The target is a DUF3795 domain-containing protein from Candidatus Lokiarchaeota archaeon.

Target sequence: MDLNQYKGLDLVTYCGLWCGACPSFHRGRCKGCRTTENKNPKKKKCGYGIRKCCKDRGIEYCGQCDAYPCSKINRLITSQKGRKEYDYRHNIPQNFQMIKKEGFEKWLQYQQEKWKCGQCGGHGVFYNLICWECKNPVEL

Starting minibinder: PDALRRAVEALRRILRELDRQGDLPYQAPQIRRRIREFLRRARHARRGSPSYRRYVRRGRRLARIGAIFVR

Predicted structure:
């Protein structure tokens, strides 16, 4: 999938993840959390209540909230502890800290380089830690 | 110099600059550790070895990432 059409927050979740590394996004099952175009009922809502919370507060993501980190985001951050396939969740605090220290645009550039496949230049994805295009392992 | 040596030199410069800066974001300690591990392993990779192209790719990727954190 060509990601050049997406700008700014388009592929950034309310919980501090980048959809460019999400296999459900590349598969087409999820259109992101900032759109109304999701057809799959499981993708229309955030199971952690974070999308609604951010929208109700008028903030772009949890890292902007005065109450961060709260129980809602902590439930996601600590989910599946000990499983490296879920480290993308465990790294959310580092995402927000980099955004605070270095700015959003530098963080986004970092995400794009971090998940870039070293073999074909394609998109590395969560869970399986493979390139979506060439299926080779992603070296993080 | 060959491609791997150029990547190693770039990574050594990045590592020195990250060490000099002092005030590093949380991601930078992980990047420094990964660069050090790469440099340790890459010293055994030579042109013609089975792993050479992999080390060139990894080294170039790490250099692009590390440069994001250099001020």
């Amino acid at each position: 999938m060509d990601l050049n059409q997406y700008k700014g927050l388009d592929l950034v979740t309310y919980c501090g993840l980048w959809c460019g590394a999400c296999p459900s996004f590349h598969r087409g099952r999820c259109k992101g959390c900032r759109t109304t175009e999701n057809k799959n009922p499981k993708k229309k809502k955030c199971g952690y209540g974070i999308r609604k919370c951010c929208k109700d507060r008028g903030i772009e993501y949890c890292g902007q909230c005065d109450a961060y980190p709260c129980s809602k985001i902590n439930r996601l951050i600590t989910s599946q502890k000990g499983r490296k396939e879920y480290d993308y969740r465990h790294n959310i605090p580092q995402n927000f800290q980099m955004i605070k220290k270095e700015g959003f645009e530098k963080w986004l550039q970092y995400q794009q380089e971090k998940w870039k496949c070293g073999q074909c230049g394609g998109h590395g994805v969560f869970y399986n830690l493979i390139c979506w295009e060439c299926k080779n392992p992603v070296e993080l | 110099p060959d491609a791997l040596r150029r990547a190693v030199e770039a990574l050594r410069r990045i590592l020195r600059e990250l060490d000099r800066q002092g005030d590093l974001p949380y991601q930078a300690p992980q990047i420094r550790r990964r660069i050090r591990e790469f440099l340790r392993r890459a010293r055994h990779a030579r042109r013609g070895s089975p792993s050479y192209r992999r080390y060139v790719r990894r080294g170039r990727r790490l250099a692009r990432i590390g440069a994001i954190f250099v001020r």

Every structure and binding change I describe is a computational prediction, not an observation.

We begin with Q30→D, in the binder's second helix. The predicted consequence is stronger binding. Neither side chain holds a steady contact with the target, so the effect is probably indirect. Elsewhere, the binder's Y26 and F69 reach the target's E102, and R54 reaches its E139, while the binder's Q27 leaves the target's M98 and Y110. This design becomes our reference, the one we build on and compare against.

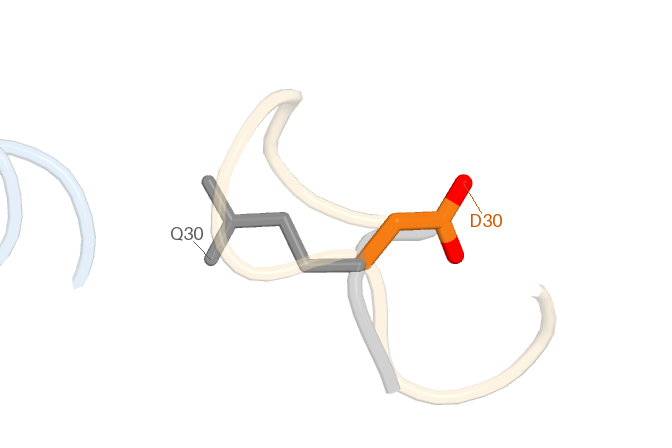
Q30→D, with the old side chain in gray and the new in orange; target residues, blue in these close-ups, are too distant to appear here. Throughout, dashed lines are the polar contacts of just the one model drawn; the description keeps to bonds found in a majority of the models.

The way I read the prediction, I68→V is a large loss for binding. In the third helix, isoleucine rests against the target's K106, Q109, Y110 and E113. Valine is just one carbon smaller, yet the model can no longer place the binder reliably. That suggests a snug hydrophobic fit that needs isoleucine's reach. We keep I68.

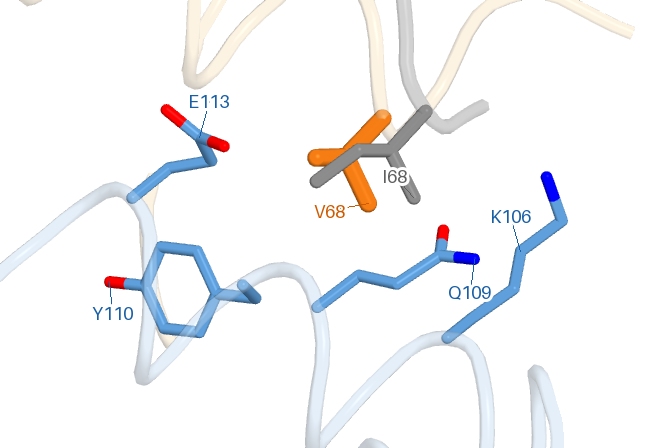
I68→V beside the target's K106, Q109, Y110 and E113.

Take A28→S, P29→Q and R57→H together. The computed verdict is a large loss. In the reference's second helix, A28 grazes the target's Q94 and P29 lies against M98. In the third, R57 meets the target's G118 and Q119 and forms a salt bridge with E139. Histidine is shorter and mostly uncharged, so it may lose that pairing, but with no dependable complex I cannot single it out.

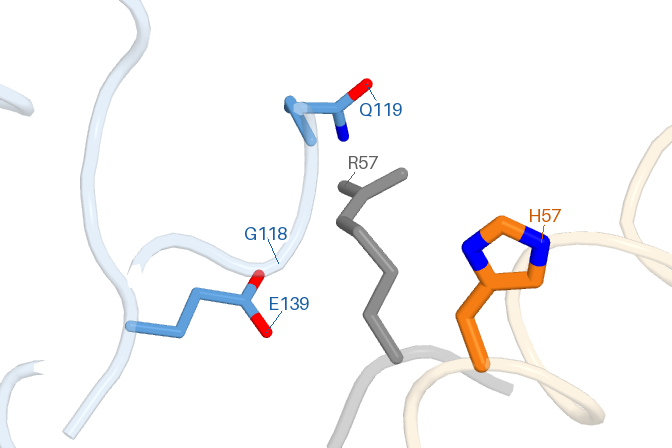
R57→H with the target's G118, Q119 and E139.

The combination R34→K, R54→Q and R71→D lowers predicted affinity. Position 34 loses a faint touch on the target's Y110. Position 54 trades packing on the target's E139 for a hydrogen bond, and D71, at the binder's tail, forms a salt bridge with the target's K106. Those new contacts look attractive and don't explain the decline. The reference stays.

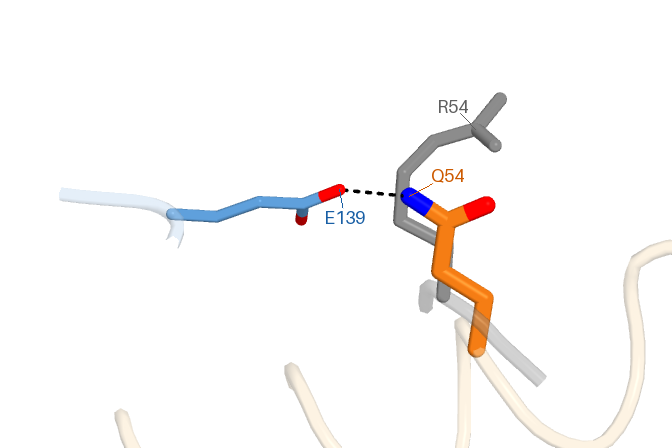
R54→Q beside the target's E139.

For Y26→K, R64→Y and F69→Q, the predicted consequence is much weaker binding, with no trustworthy arrangement of the pair. The binder's Y26 covers the target's Q97, M98, K101 and E102, R64 forms a salt bridge with E113, and F69 lies on M98, E102 and Y110. We remove a charge pair and the rings at 26 and 69 at once, and any of these could matter.

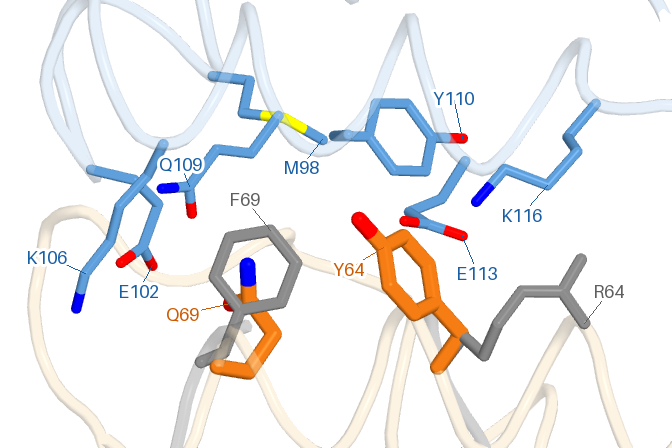
R64→Y and F69→Q, laid onto the earlier pose, near target residues including M98, Y110 and E113.

As I read the model, Y26→F, R64→Q and F69→L also make a large loss. These replacements are gentler: position 26 keeps a ring and 69 stays hydrophobic. Still, the docking is uncertain. Both designs remove the positive charge facing the target's E113, a plausible common cause, though neither isolates it.

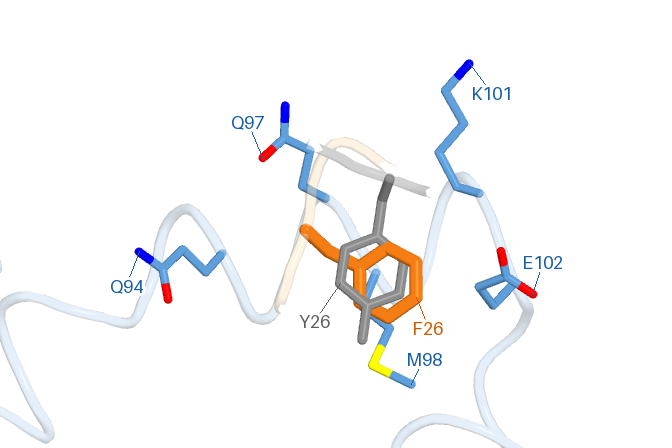
Y26→F against the target's Q94, Q97, M98, K101 and E102.

Now R64→K alone. The computed verdict is a large loss, without a convincing bound position. Arginine both packs against the target's E113 and pairs with its charge, despite the like-charged K116 nearby. Lysine is positive too, so charge alone seems insufficient. I infer that arginine's reach and its flat, hydrogen-bonding guanidinium group matter here.

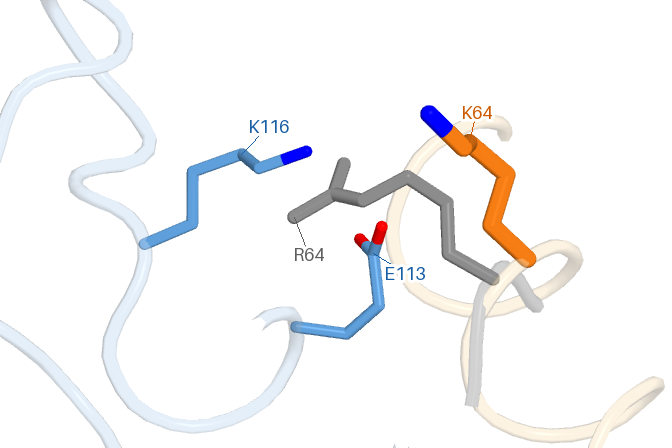
R64→K with the target's E113 and K116.

The set Y26→K, R58→N and F69→S sharply compromises predicted affinity. The binder's R58 only brushes the target's E139, whereas Y26 and F69 both lean on its M98 and E102. Swapping those rings for polar side chains may strip away useful packing, but the model offers no reliable complex to check. We still carry only Q30→D.

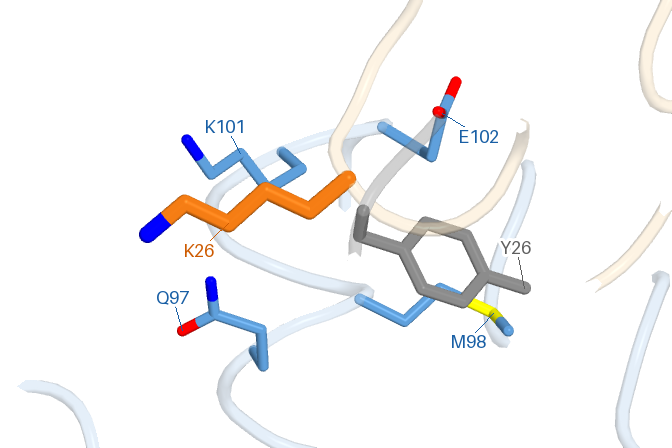
Y26→K, laid onto the earlier pose, near the target's Q97, M98, K101 and E102.

With G22→P, Y26→Q and Q27→P, the predicted consequence is stronger binding. P22, in a loop, stays off the target. Q26 exchanges tyrosine's broad footprint for the target's Q94, while position 27, previously free, now nestles against Q94, M98 and Y110. The binder's P25 gains the target's Q97 and K101, and R34 hydrogen-bonds to the L140 backbone, although R54 loses E139 and F69 loses E102 and Y110.

Proline's compact, nonpolar ring may suit that methionine and tyrosine surface, but the credit belongs to the group. Notice that Y26 is dispensable in this setting. All three replacements enter the reference.

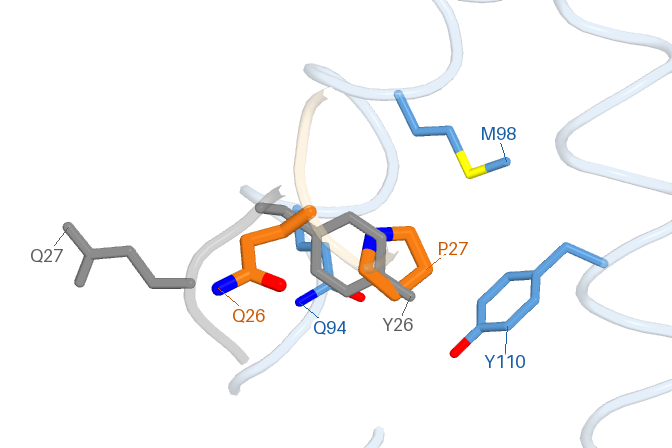
Y26→Q and Q27→P with the target's Q94, M98 and Y110, the old binder laid onto the new pose.

To my eye, the prediction for R34→I, R58→M and I68→L is a large loss, leaving the binder's placement unresolved. Nonpolar side chains cannot reproduce R34's hydrogen bond to the target's L140 or the salt bridge R58 now makes with E139. Leucine also branches differently from isoleucine, which could spoil the fit around the target's Y110. We can't separate these effects.

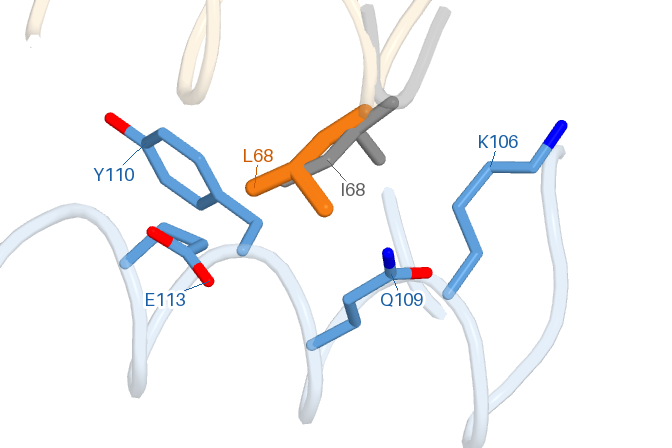
I68→L, laid onto the earlier pose, beside the target's K106, Q109, Y110 and E113.

Consider R58→N, I65→Y and I68→K, all in the third helix. The computed verdict is a large loss, with no credible docking. Both isoleucines sit against the target's Y110 and E113. Tyrosine may crowd that patch, and lysine brings a positive charge near the target's K106. Asparagine also gives up the charge pairing with its E139.

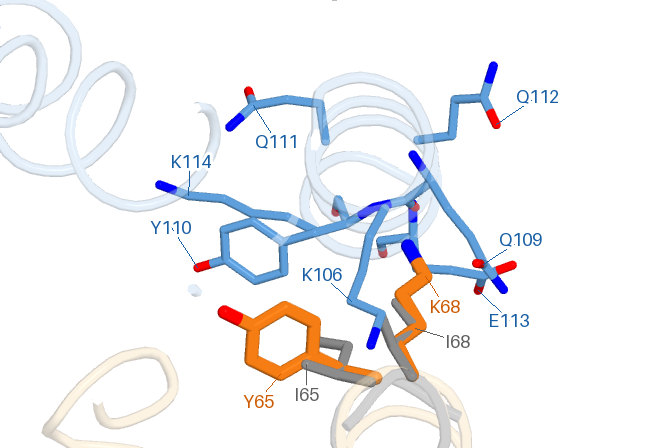
I65→Y and I68→K, laid onto the earlier pose, near target residues including K106, Y110 and E113.

The trio Q26→A, R57→H and I68→T greatly reduces predicted affinity, and again no firm complex emerges. Q26 had been meeting the target's Q94, and R57 its G118 and Q119. Threonine is smaller and more polar than isoleucine, so a poorer fit at 68 would agree with the valine result, though the other replacements may contribute. The reference is unchanged.

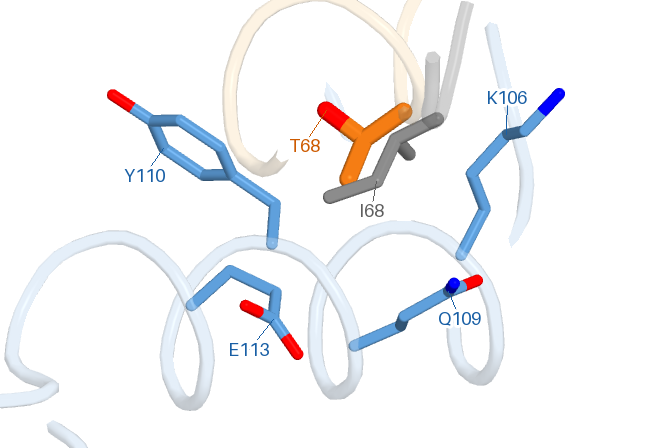
I68→T with the target's K106, Q109, Y110 and E113.

For R58→K, the predicted consequence is roughly preserved binding. Arginine packs against the target's E139 and forms a salt bridge, while lysine only skims it. Apparently this bridge contributes little: the same swap that is so costly at 64 is tolerated here. With no clear gain, we keep R58.

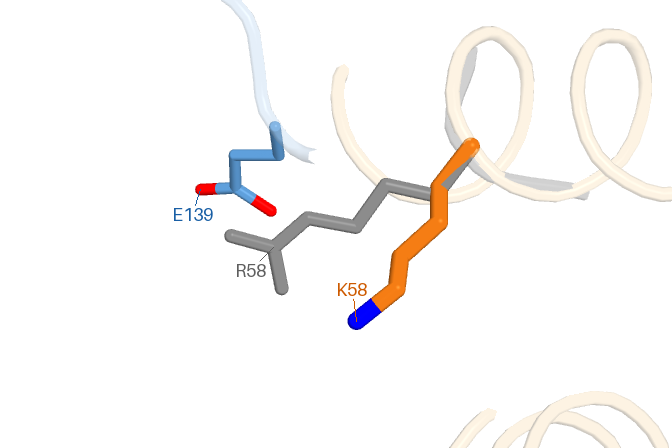
R58→K beside the target's E139.

The way I see the prediction, R34→Q is a gain for binding. The hydrogen bond to the target's L140 backbone gives way to a light touch. Meanwhile the binder's R61 settles against L140, R58 stops packing on E139, and P25 leaves Q97. Perhaps a shorter, neutral side chain makes room for R61 or eases repulsion among the binder's arginines. Q34 joins the reference.

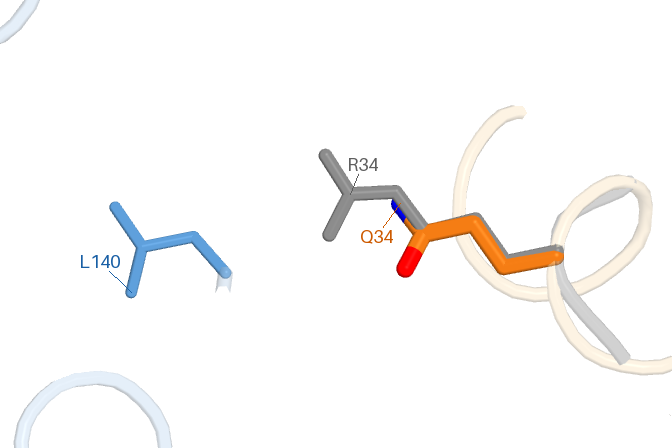
R34→Q beside the target's L140.

Next is R47→V. The computed verdict is about neutral. This position lies in a binder loop, and neither arginine nor valine keeps in contact with the target, which probably explains why so different a side chain matters so little. We retain R47.

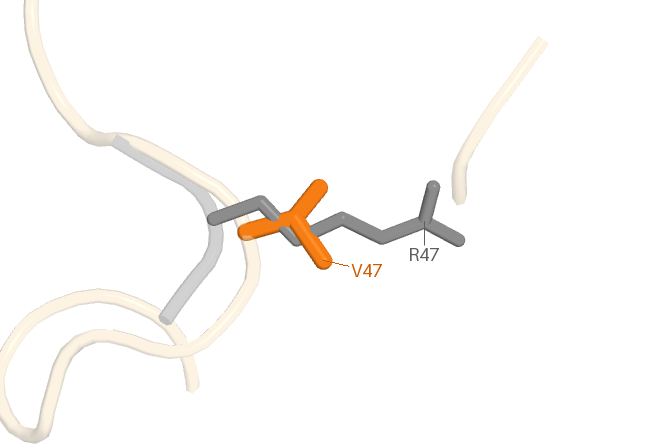
R47→V, with no target residue near enough to draw.

The R61→F replacement severely compromises predicted affinity, and the model finds no assured way to dock the pair. From the third helix, arginine hydrogen-bonds to the backbone of the target's K114 and E139 and rests on L140. Phenylalanine offers bulk but cannot donate those bonds, so I suspect they anchor this side of the interface.

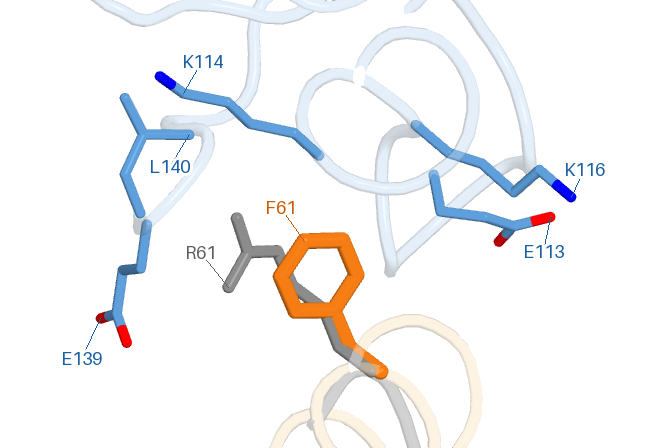
R61→F, laid onto the earlier pose, near the target's K114, E139 and L140.

With Q21→M, P25→V and P29→K, the predicted consequence is stronger binding. Positions 21 and 29 have no lasting target contact before or after. In the loop before the second helix, P25 meets the target's K101 and E102; valine keeps these and adds Q97 and M98. The binder's F69 also regains the target's Y110. Wider hydrophobic packing is a reasonable explanation, though valine isn't tested alone. We adopt all three.

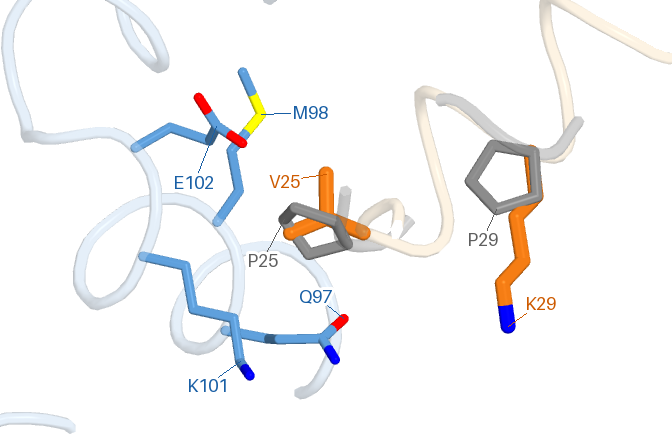
P25→V and P29→K, with the target's Q97, M98, K101 and E102.

That design is the best overall, with a confidently modelled interface and much stronger predicted binding than the start. It carries Q21→M, G22→P, P25→V, Y26→Q, Q27→P, P29→K, Q30→D and R34→Q.

Final sequence: PDALRRAVEALRRILRELDRMPDLVQPAKDIRRQIREFLRRARHARRGSPSYRRYVRRGRRLARIGAIFVR

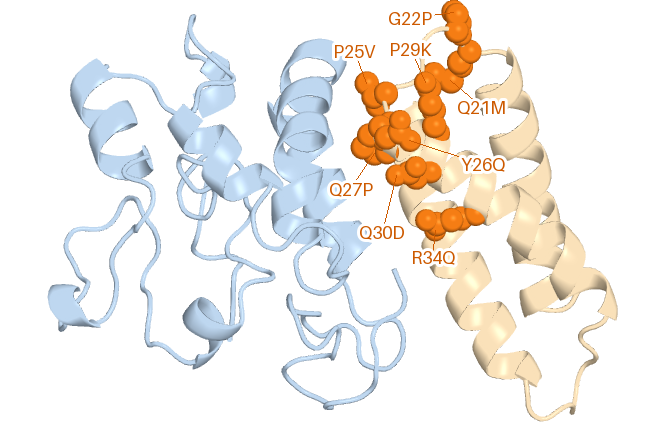
The whole final complex, with the target pale blue, the binder pale orange and side chains that differ from the start as orange spheres.

So what does this target want? The predictions favor nonpolar packing around its M98 and Y110. The binder supplies this with compact V25 and P27, flanked by Q26 on the target's Q94, and with I65, I68 and F69 from the third helix. The evidence is firmest for isoleucine at 68; the others change only in groups.

They also favor arginine at 64, facing the target's E113, and at 61, bonding to the backbone of its K114 and E139. The binder's R57 lies along the target's G118 and Q119, though its importance is never isolated. Position 58 accepts lysine, and neutral glutamine is preferred to arginine at 34, as is aspartate to glutamine at 30, away from the contacts.

On these predictions, avoid shrinking I68, trading R64 even for lysine, or removing the hydrogen-bond donors at 61. And be wary of judging a design by a new salt bridge alone, since one can appear while predicted binding falls.